# Editing a nanobody against a Pam3 gp18 domain protein

The target is the Cyanophage baseplate Pam3 plug gp18 domain-containing protein from Pasteurellaceae.

Target sequence, possibly a single domain: MTLKIYEVPVKNIPNQSLSVVVGGIGFDIELNTRLNEELYLSLKANGKSILNNRICRDRTPLISVEYLNVGNVNLAFFDTQGKQNPHYQALGTRYKLIFVER

Starting nanobody, numbered sequentially along the chain: QVQLQESGGGLVQAGGSLRLSCAASGTTDNVLFNGWYRQAPGKQREWVAGIFIGGSTYYADFVKGRFTISRDNAKNTVFLQMNSLKPEDTAVYYCNRWYWGSPDGDDPWGKGTQVTVSS

The two are predicted to dock like this:
Amino acid sequence: MTLKIYEVPVKNIPNQSLSVVVGGIGFDIELNTRLNEELYLSLKANGKSILNNRICRDRTPLISVEYLNVGNVNLAFFDTQGKQNPHYQALGTRYKLIFVER
Amino acid sequence: QVQLQESGGGLVQAGGSLRLSCAASGTTDNVLFNGWYRQAPGKQREWVAGIFIGGSTYYADFVKGRFTISRDNAKNTVFLQMNSLKPEDTAVYYCNRWYWGSPDGDDPWGKGTQVTVSS
């Protein structure tokens, strides 16, 4: 099996929005940090909302299998230095957002 | 079960070089990330370098420019080329890897390989 990855250039700020194209699908990403400093993600695929305020945990795929209209694409945060859940202060450096395509 | 074996450590003088290897027994098709870590006596294990399956490499600030992580795709082996070694690089070096979609797929830490840099 061959997996492709795409590293999303997120900023180290508590709240942000950005767009990327992966596997021919336009994704709109919204990252929000709640008062307890946990990071949440909302996602649109080609303008259609498929994730709404899903908590971001280390190495945990965010799209469930029920959202098959995004093809073989999923995404996750990844702690390059340990196994901690992402925190906004080190987004884009320690905590990477990656897309994985089959 | 995937097991990791570190090798290539030794005693070297400051300014010298070593090449560490991380060989995996067993196989998975879902490995996305390989990392090198180190632990000096009395300190916590700290991250040194990492490589994604796509080839992107990342380094801790204290080793940037001196170490190079690489992967031999054919042999399921990851390397750490360490140049310009300093006494503060003395530690046991460990490798680790991460599997897509399975937090339980992390390998246990092995015994590591000792790197000792004399001044």
């Amino acid at each position: 099996m061959t997996l492709k990855i795409y590293e999303v250039p997120v900023k180290n700020i508590p709240n942000q929005s950005l767009s990327v194209v992966v596997g021919g699908i336009g994704f709109d990403i919204e990252l929000n940090t709640r008062l307890n400093e946990e990071l949440y993600l909302s996602l649109k695929a080609n303008g259609k909302s498929i994730l709404n305020n899903r908590i971001c945990r280390d190495r945990t795929p965010l799209i469930s299998v029920e959202y098959l209209n995004v093809g073989n694409v999923n995404l996750a945060f990844f702690d390059t230095q340990g196994k901690q859940n992402p925190h906004y202060q080190a987004l884009g450096t320690r905590y990477k957002l990656i897309f994985v395509e089959r | 079960q995937v097991q990791l074996q570190e090798s290539g450590g030794g005693l070297v003088q400051a300014g010298g070089s070593l090449r560490l290897s991380c060989a995996a027994s067993g196989t998975t098709d879902n490995v996305l990330f390989n990392g090198w870590y180190r632990q000096a006596p009395g300190k916590q294990r700290e991250w040194v370098a990492g490589i994604f399956i796509g080839g992107s490499t990342y380094y801790a600030d204290f080793v940037k420019g001196r170490f190079t992580i690489s992967r031999d795709n054919a042999k399921n082996t990851v390397f750490l080329q360490m140049n310009s070694l300093k006494p503060e690089d003395t530690a046991v070096y460990y490798c680790n890897r991460w599997y897509w979609g399975s937090p339980d797929g992390d390998d246990p830490w092995g015994k590591g390989t000792q790197v000792t840099v004399s001044s």

Every structure and binding outcome here is a computed prediction, not a measurement.

## Design 1: L32S

Introduced into the starting nanobody, L32S produces a predicted loss in binding. The binder's Leu32, in CDR1, rests against the target's Leu3 and Ile5, whereas serine only grazes Leu3. A small polar side chain probably leaves this hydrophobic patch poorly covered. The starting sequence remains the parent.

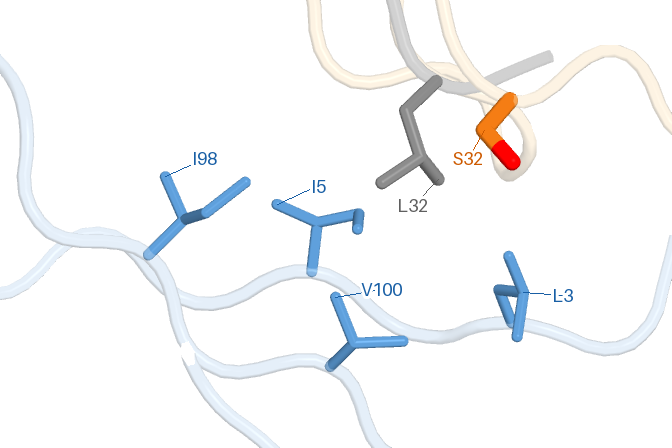
L32S near target Leu3, Ile5, Ile98 and Val100, with the old side chain gray, the new one orange and target residues blue. Here and below, any dashes link polar atoms that lie close in one sampled model; the text counts only contacts that most of the models share.

## Design 2: F52Y and Y58P

Think of F52Y with Y58P as a predicted downgrade to binding. In CDR2, Phe52 lies against the target's Ile5, Glu7, Phe78 and Ile98, while Tyr58 hydrogen-bonds to target Glu7 and touches target Lys96. Tyr52 keeps only Phe78, and Pro58 makes no lasting contact. Small gains elsewhere do not appear to compensate. Either edit could be responsible, and both are dropped.

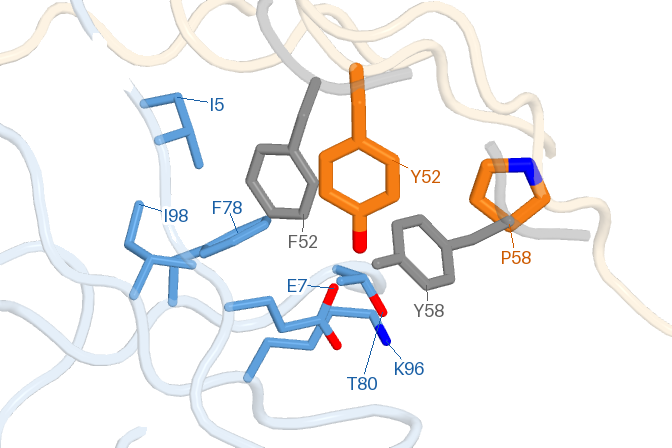
F52Y and Y58P with target Ile5, Glu7, Phe78, Lys96 and Ile98.

## Design 3: W100F

The W100F variant's modelled grip on the target is looser than before. Trp100, in CDR3, sits against the target's Pro61, Asn74, Leu75, Ala76 and Val100. Phenylalanine reaches the same residues, so the contacts alone do not explain the loss. Its smaller ring may fill the site less completely. Trp100 stays.

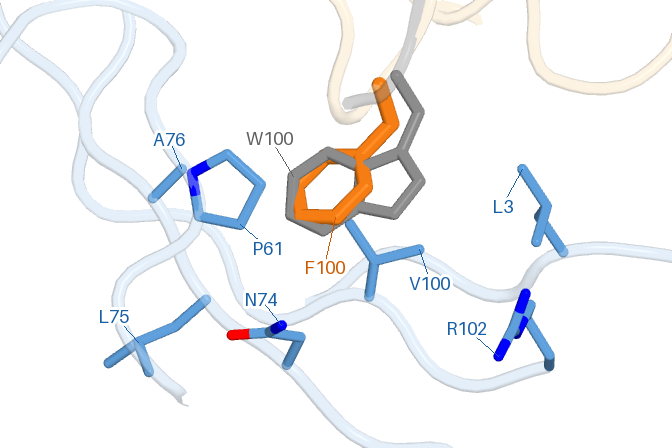
W100F with target Pro61, Asn74, Leu75, Ala76 and Val100.

## Design 4: W100D

When W100D is introduced, the predicted complex is much weaker. The tryptophan's packing gives way to a model with no reliable binding position. Aspartate is short and charged, and burying it against a largely nonpolar surface would probably be costly. The edit is discarded.

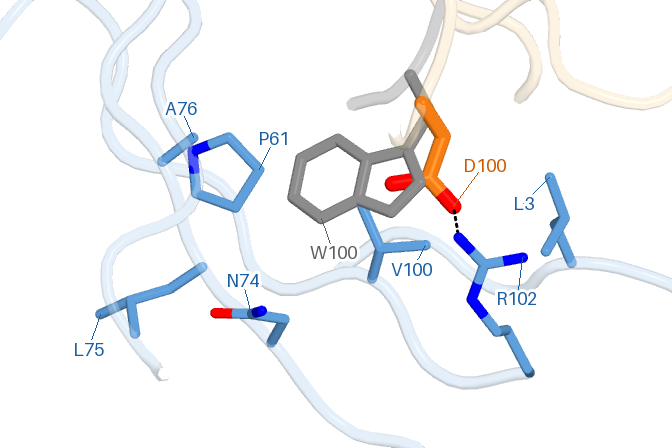
W100D with target Leu3, Pro61, Leu75, Ala76 and Val100.

## Design 5: I53M

The binder bearing I53M is predicted to perform about like the parent sequence. Ile53, in CDR2, touches the target's Ile5, and the longer methionine reaches target Leu3 as well. Either hydrophobic side chain seems acceptable, but the extra contact brings no clear benefit. Ile53 is retained.

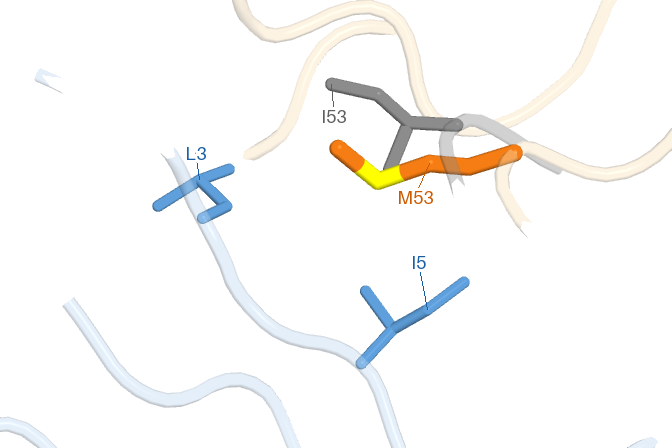
I53M beside target Leu3 and Ile5.

## Design 6: S56K and D106Y

Introduced into the parent sequence, S56K and D106Y produce a computed loss in binding. In CDR2, Ser56's hydrogen bond to target Glu7 becomes a salt bridge from lysine. In CDR3, Asp106's salt bridge to target Lys83 is lost, though tyrosine packs against target Arg59 and Lys83 and hydrogen-bonds to Arg59 and the Gly82 backbone. The binder's Tyr37 also gains contacts.

These changes do not readily explain the loss: more contacts need not mean a better prediction. Neither edit is kept.

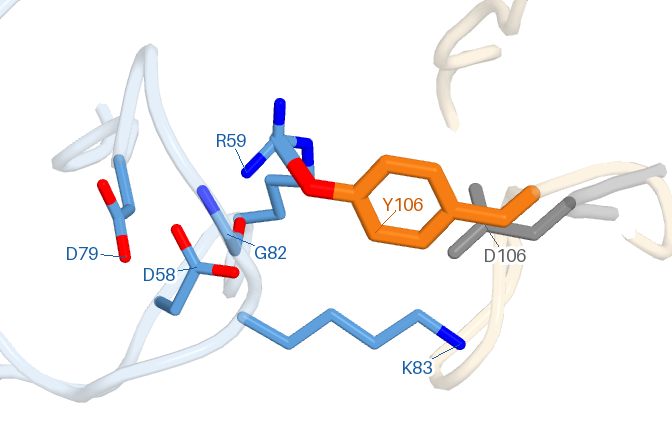
D106Y with target Arg59, Asp79, Gly82 and Lys83.

## Design 7: F52K and W98Q

Think of F52K with W98Q as a large downgrade to predicted binding. The binder's Phe52 and its CDR3 residue Trp98 both lean on target Phe78, and Trp98 also meets target Arg59. With lysine and glutamine in their places, the nanobody cannot be placed with confidence. Stripping both rings from around Phe78 is a plausible cause, though their separate shares are unknown. Both rings stay.

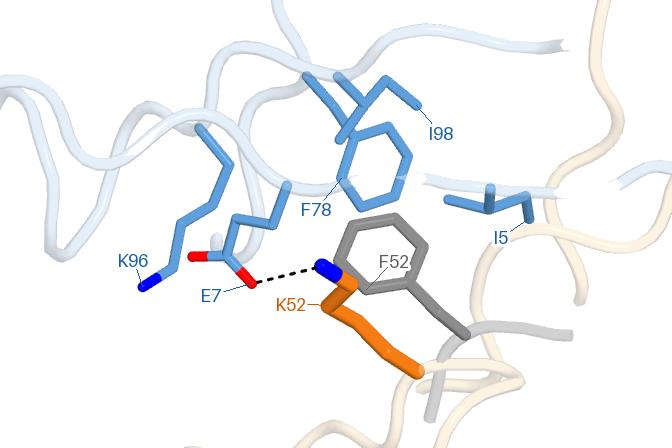
F52K with target Ile5, Glu7, Phe78, Lys96 and Ile98.

## Design 8: L32E and G54M

With L32E and G54M, the expected grip on the target is far looser than before. In the parent, Leu32 covers the target's Leu3 and Ile5, while Gly54, in CDR2, just brushes Ile5. The variant has no dependable bound arrangement. A carboxylate beside that hydrophobic patch is a likely liability, but methionine may contribute too. Both edits are set aside.

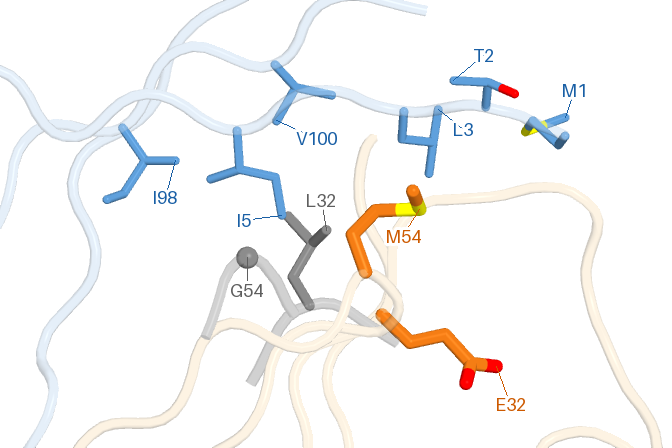
L32E and G54M with target Leu3, Ile5, Ile98 and Val100.

## Design 9: D29E and F33P

When D29E and F33P are introduced into CDR1, the modelled complex is weaker. Asp29 has no persistent target contact, while Phe33 packs against target Phe78. The variant's placement is too uncertain to reveal new contacts. Proline removes an aromatic ring and constrains the backbone, which makes it the likelier, though unproven, cause. The parent is unchanged.

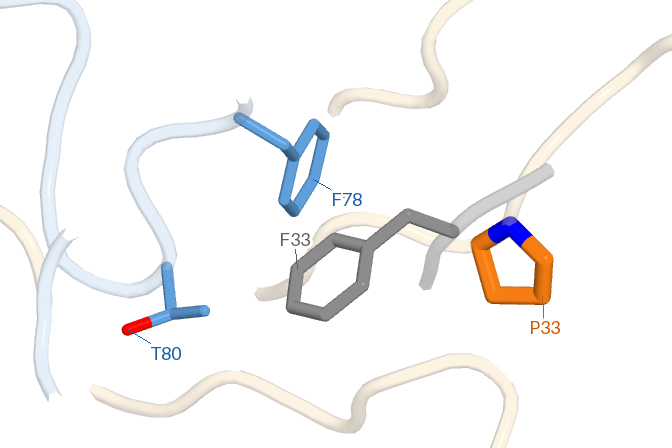
F33P beside target Phe78 and Thr80.

## Design 10: L32I and G54R

The binder bearing L32I and G54R outperforms the parent sequence in the prediction. Ile32 keeps leucine's contact with target Ile5 but gives up target Leu3. Arg54 packs against Ile5, which glycine hardly reached, and the binder's Tyr58 gains a hydrogen bond to target Lys96.

Arginine's long hydrocarbon stem may help cover Ile5 while isoleucine keeps position 32 hydrophobic, though the credit cannot be divided. Both edits enter the parent sequence.

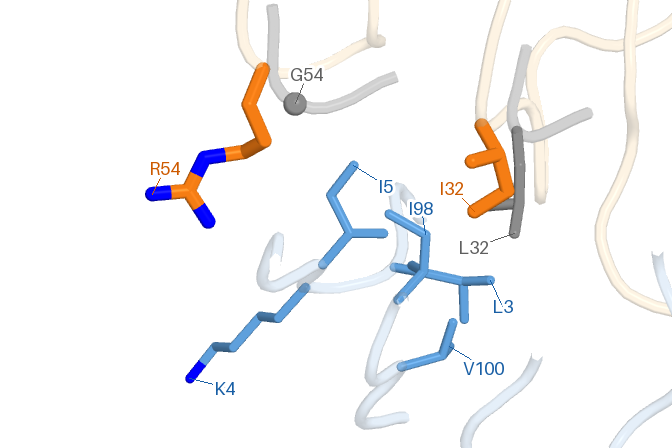
L32I and G54R with target Leu3, Lys4, Ile5 and Ile98.

## Design 11: F52Q and Y58H

Introduced into the new parent, F52Q and Y58H produce a loss in predicted binding. Phe52 here spans the target's Ile5, Glu7, Phe78, Thr80, Lys96 and Ile98, but glutamine only skims part of that surface. His58 lacks tyrosine's hydrogen bonds to target Glu7 and Lys96, and the binder's Ser56 also lets go of Glu7. Smaller, more polar side chains seem to loosen this part of CDR2. Neither is adopted.

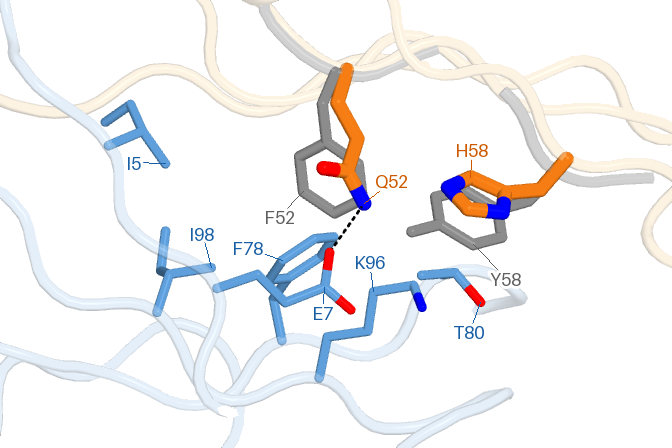
F52Q and Y58H with target Ile5, Glu7, Phe78, Lys96 and Ile98.

## Design 12: N30G and S56T

Think of N30G with S56T as a downgrade to computed binding. Asn30, in CDR1, rests on target Leu3, which glycine scarcely reaches. Thr56 loses serine's hydrogen bond to target Glu7 despite keeping a hydroxyl. The binder's Phe52 and Tyr58 also lose contacts with target Lys96, suggesting that small edits can shift neighboring side chains. The pair is dropped.

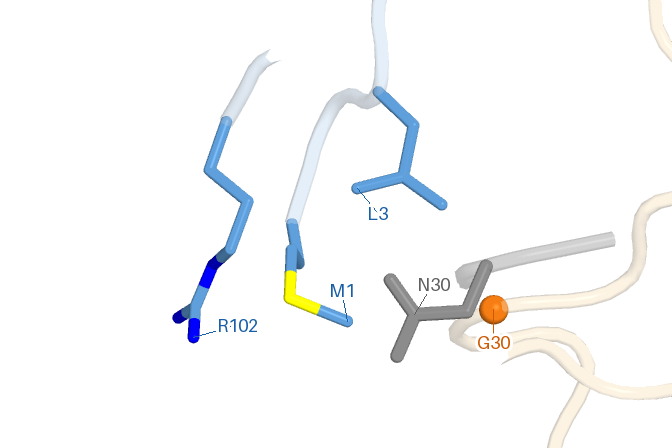
N30G with target Met1, Leu3 and Arg102.

## Design 13: D29F and W100H

With D29F and W100H, the predicted grip is much looser than before. Asp29 only grazes target Met1, whereas Trp100 covers its broad site, now including target Leu3. The variant yields no trustworthy pose. Given the earlier edits at position 100, the smaller, more polar histidine is the main suspect, but this pair does not isolate it. Neither edit carries forward.

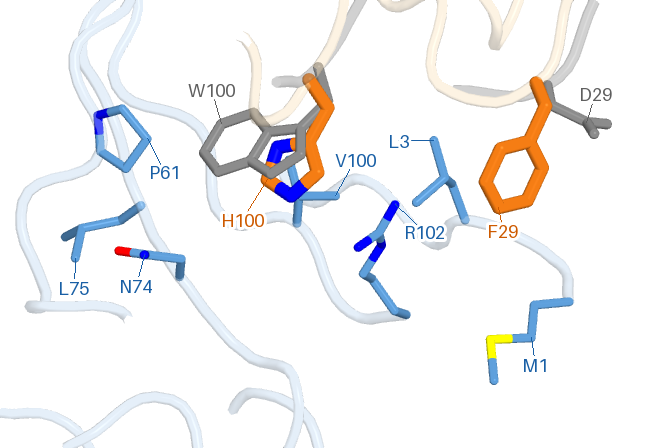
D29F and W100H with target Met1, Leu3, Pro61, Asn74 and Val100.

## Design 14: F33Y

When F33Y is introduced, the complex is predicted to be tighter. Tyrosine preserves phenylalanine's packing against the target's Phe78 and Thr80 and adds a hydrogen bond to the Thr80 backbone. This edit is made alone, so the gain belongs to it. The likely reason is that the new hydroxyl finds a partner while the ring keeps its place. Tyr33 joins the parent sequence.

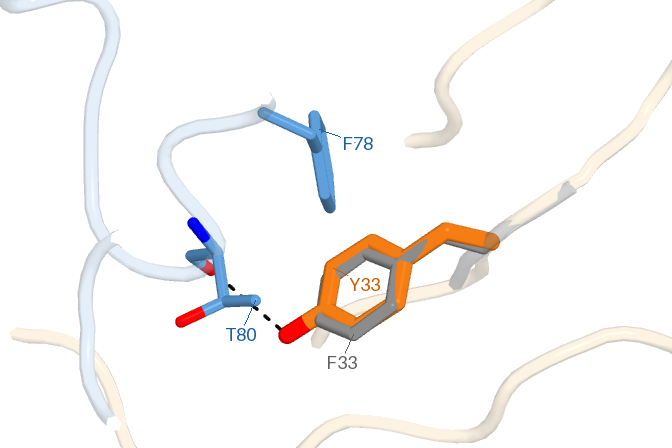
F33Y beside target Phe78 and Thr80.

## Design 15: F52W and D106N

The binder bearing F52W and D106N is expected to outperform the parent sequence. Trp52 keeps phenylalanine's contacts with target Ile5, Phe78, Lys96 and Ile98, while releasing Glu7 and Thr80. Asp106 no longer has a stable contact in this parent, whereas Asn106 hydrogen-bonds to target Lys83.

The binder's Tyr37, Trp47 and Tyr58 gain packing on target Lys83, Gly82 and Thr80, respectively. Its Ile32 and Arg54 stop packing on Ile5, and Ser56 loses its bond to Glu7. The larger ring, the new hydrogen bond or this resettling could each help. Both edits are carried forward.

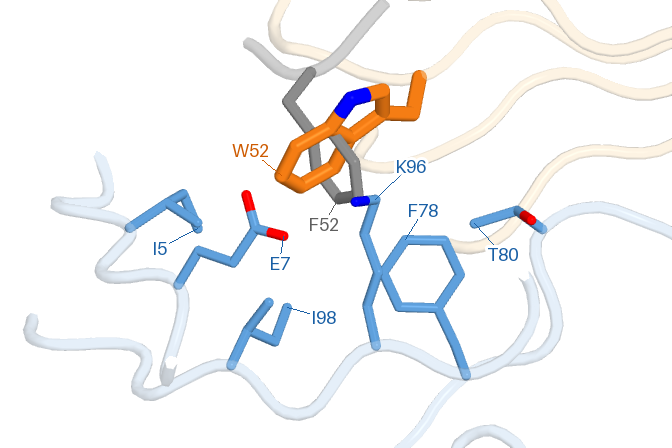
F52W with target Ile5, Phe78, Lys96 and Ile98.

## Design 16: W100H

Introduced alone into the updated parent, W100H produces a large predicted loss in binding. Trp100 lies against target Leu3, Pro61, Asn74, Ala76 and Val100, but with histidine no convincing complex emerges. This edit is therefore damaging without D29F. An aromatic ring is apparently not enough, as the site seems to need tryptophan's size and nonpolar surface. Trp100 remains.

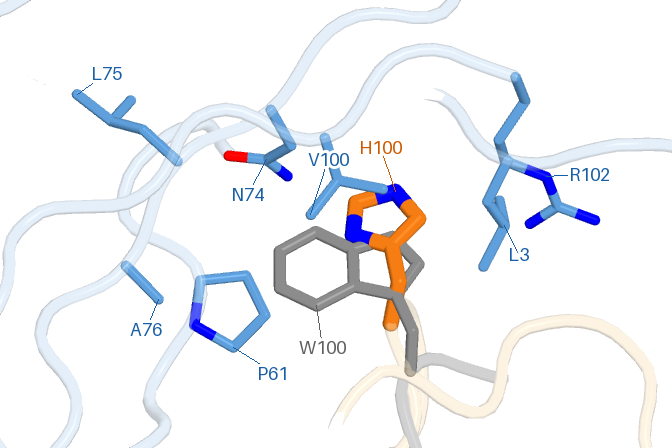
W100H with target Leu3, Pro61, Asn74, Ala76 and Val100.

## Design 17: I32V

Think of I32V as a major downgrade to modelled binding. Ile32 now packs against target Ile98, while the shorter valine meets target Ile5 instead. The binder also loses Tyr33's packing on target Thr80, Arg54's hydrogen bond to the target Ile5 backbone and Asn96's hydrogen bond to target Lys83. Removing a single carbon may change how the whole nanobody sits. Ile32 is kept.

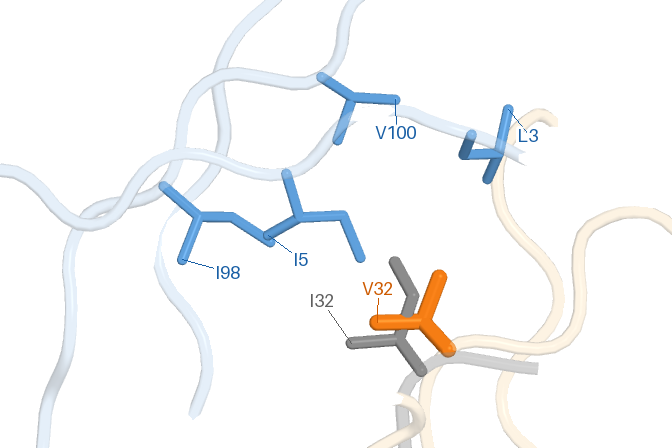
I32V with target Leu3, Ile5, Ile98 and Val100.

## Design 18: W100L and N106D

With W100L and N106D, the computed grip is far looser than before. Leucine touches only the target's Pro61 and Arg102, leaving most of tryptophan's site. Asp106 trades asparagine's hydrogen bond for a salt bridge to target Lys83, while the binder's Tyr37, Trp47 and Trp52 each lose some packing. Losing the large ring probably dominates, as other edits at position 100 suggest. Both edits are discarded.

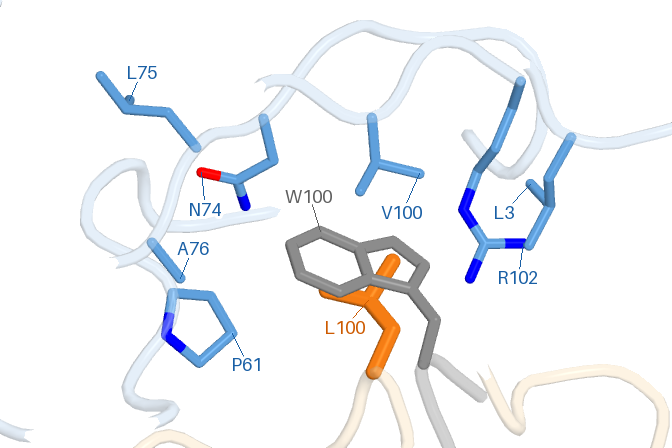
W100L with target Leu3, Pro61, Asn74, Ala76, Val100 and Arg102.

## Design 19: Y33R and N106D

When Y33R and N106D are introduced, the predicted complex is much weaker. Arg33 gives up tyrosine's contacts with target Phe78 and Thr80. It hydrogen-bonds to the target backbone at Asp79 and Gly82, but brings its positive charge close to target Arg59. Asp106 loses asparagine's bond to target Lys83, although the binder's Asp107 gains a salt bridge to Arg59. Lost packing, repulsion and the missing Lys83 bond may all contribute. Neither edit is kept.

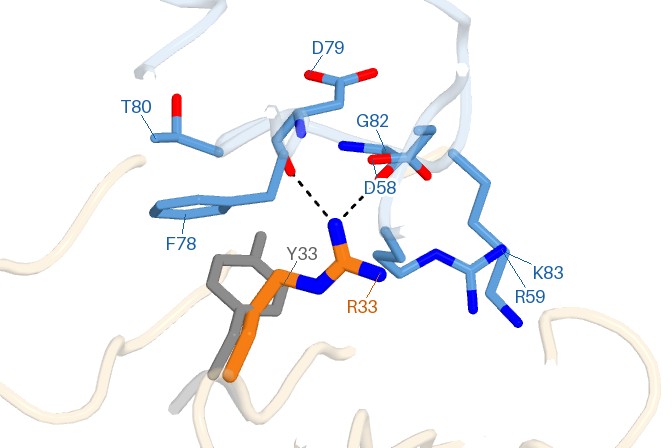
Y33R with target Arg59, Phe78, Asp79, Thr80 and Gly82.

## The resulting nanobody

The best overall is design 15, carrying L32I, F33Y, F52W, G54R and D106N. It is predicted to bind far better than the starting nanobody, with a confidently modelled interface.

Final sequence: QVQLQESGGGLVQAGGSLRLSCAASGTTDNVIYNGWYRQAPGKQREWVAGIWIRGSTYYADFVKGRFTISRDNAKNTVFLQMNSLKPEDTAVYYCNRWYWGSPDGNDPWGKGTQVTVSS

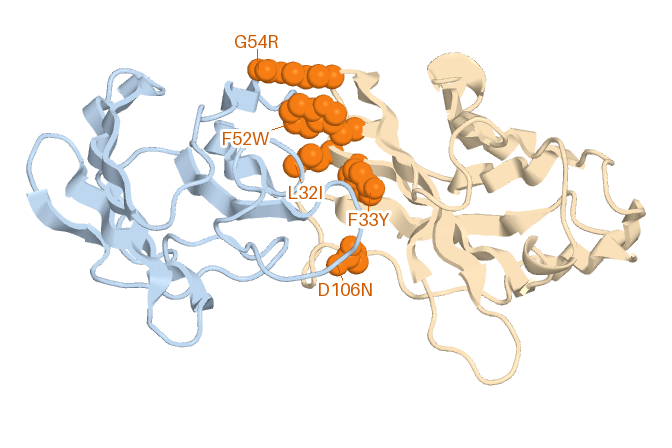
The whole final complex, with the target pale blue, the binder pale orange and side chains that differ from the start as orange spheres.

## What this target wants from a binder

The predictions favor large aromatic side chains over the target's mostly hydrophobic strand surface. The clearest case is binder Trp100, covering target Leu3, Pro61, Asn74, Ala76 and Val100, where every replacement tried fares worse. Binder Tyr33, Trp52 and Trp98 surround target Phe78, with Tyr33 also bonding to the Thr80 backbone. The evidence for Trp52 and Trp98 comes only from paired edits.

Beside these rings, the models favor well-fitted aliphatic residues: binder Ile32 against target Ile98, and isoleucine or methionine at binder position 53 against target Ile5.

Polar partners complete the modelled interface. Binder Arg54 bonds to the target Ile5 backbone and forms a salt bridge with target Glu7, while binder Asn96 and Asn106 hydrogen-bond to target Lys83. Binder Tyr37, Trp47, Tyr58 and Trp109 pack along the target loop from Thr80 to Lys83.

The predictions argue against shrinking binder positions 32 or 100, replacing the central rings with charged or small polar residues, and probably placing positive charge near target Arg59. They give no reason to trade good packing for an extra salt bridge.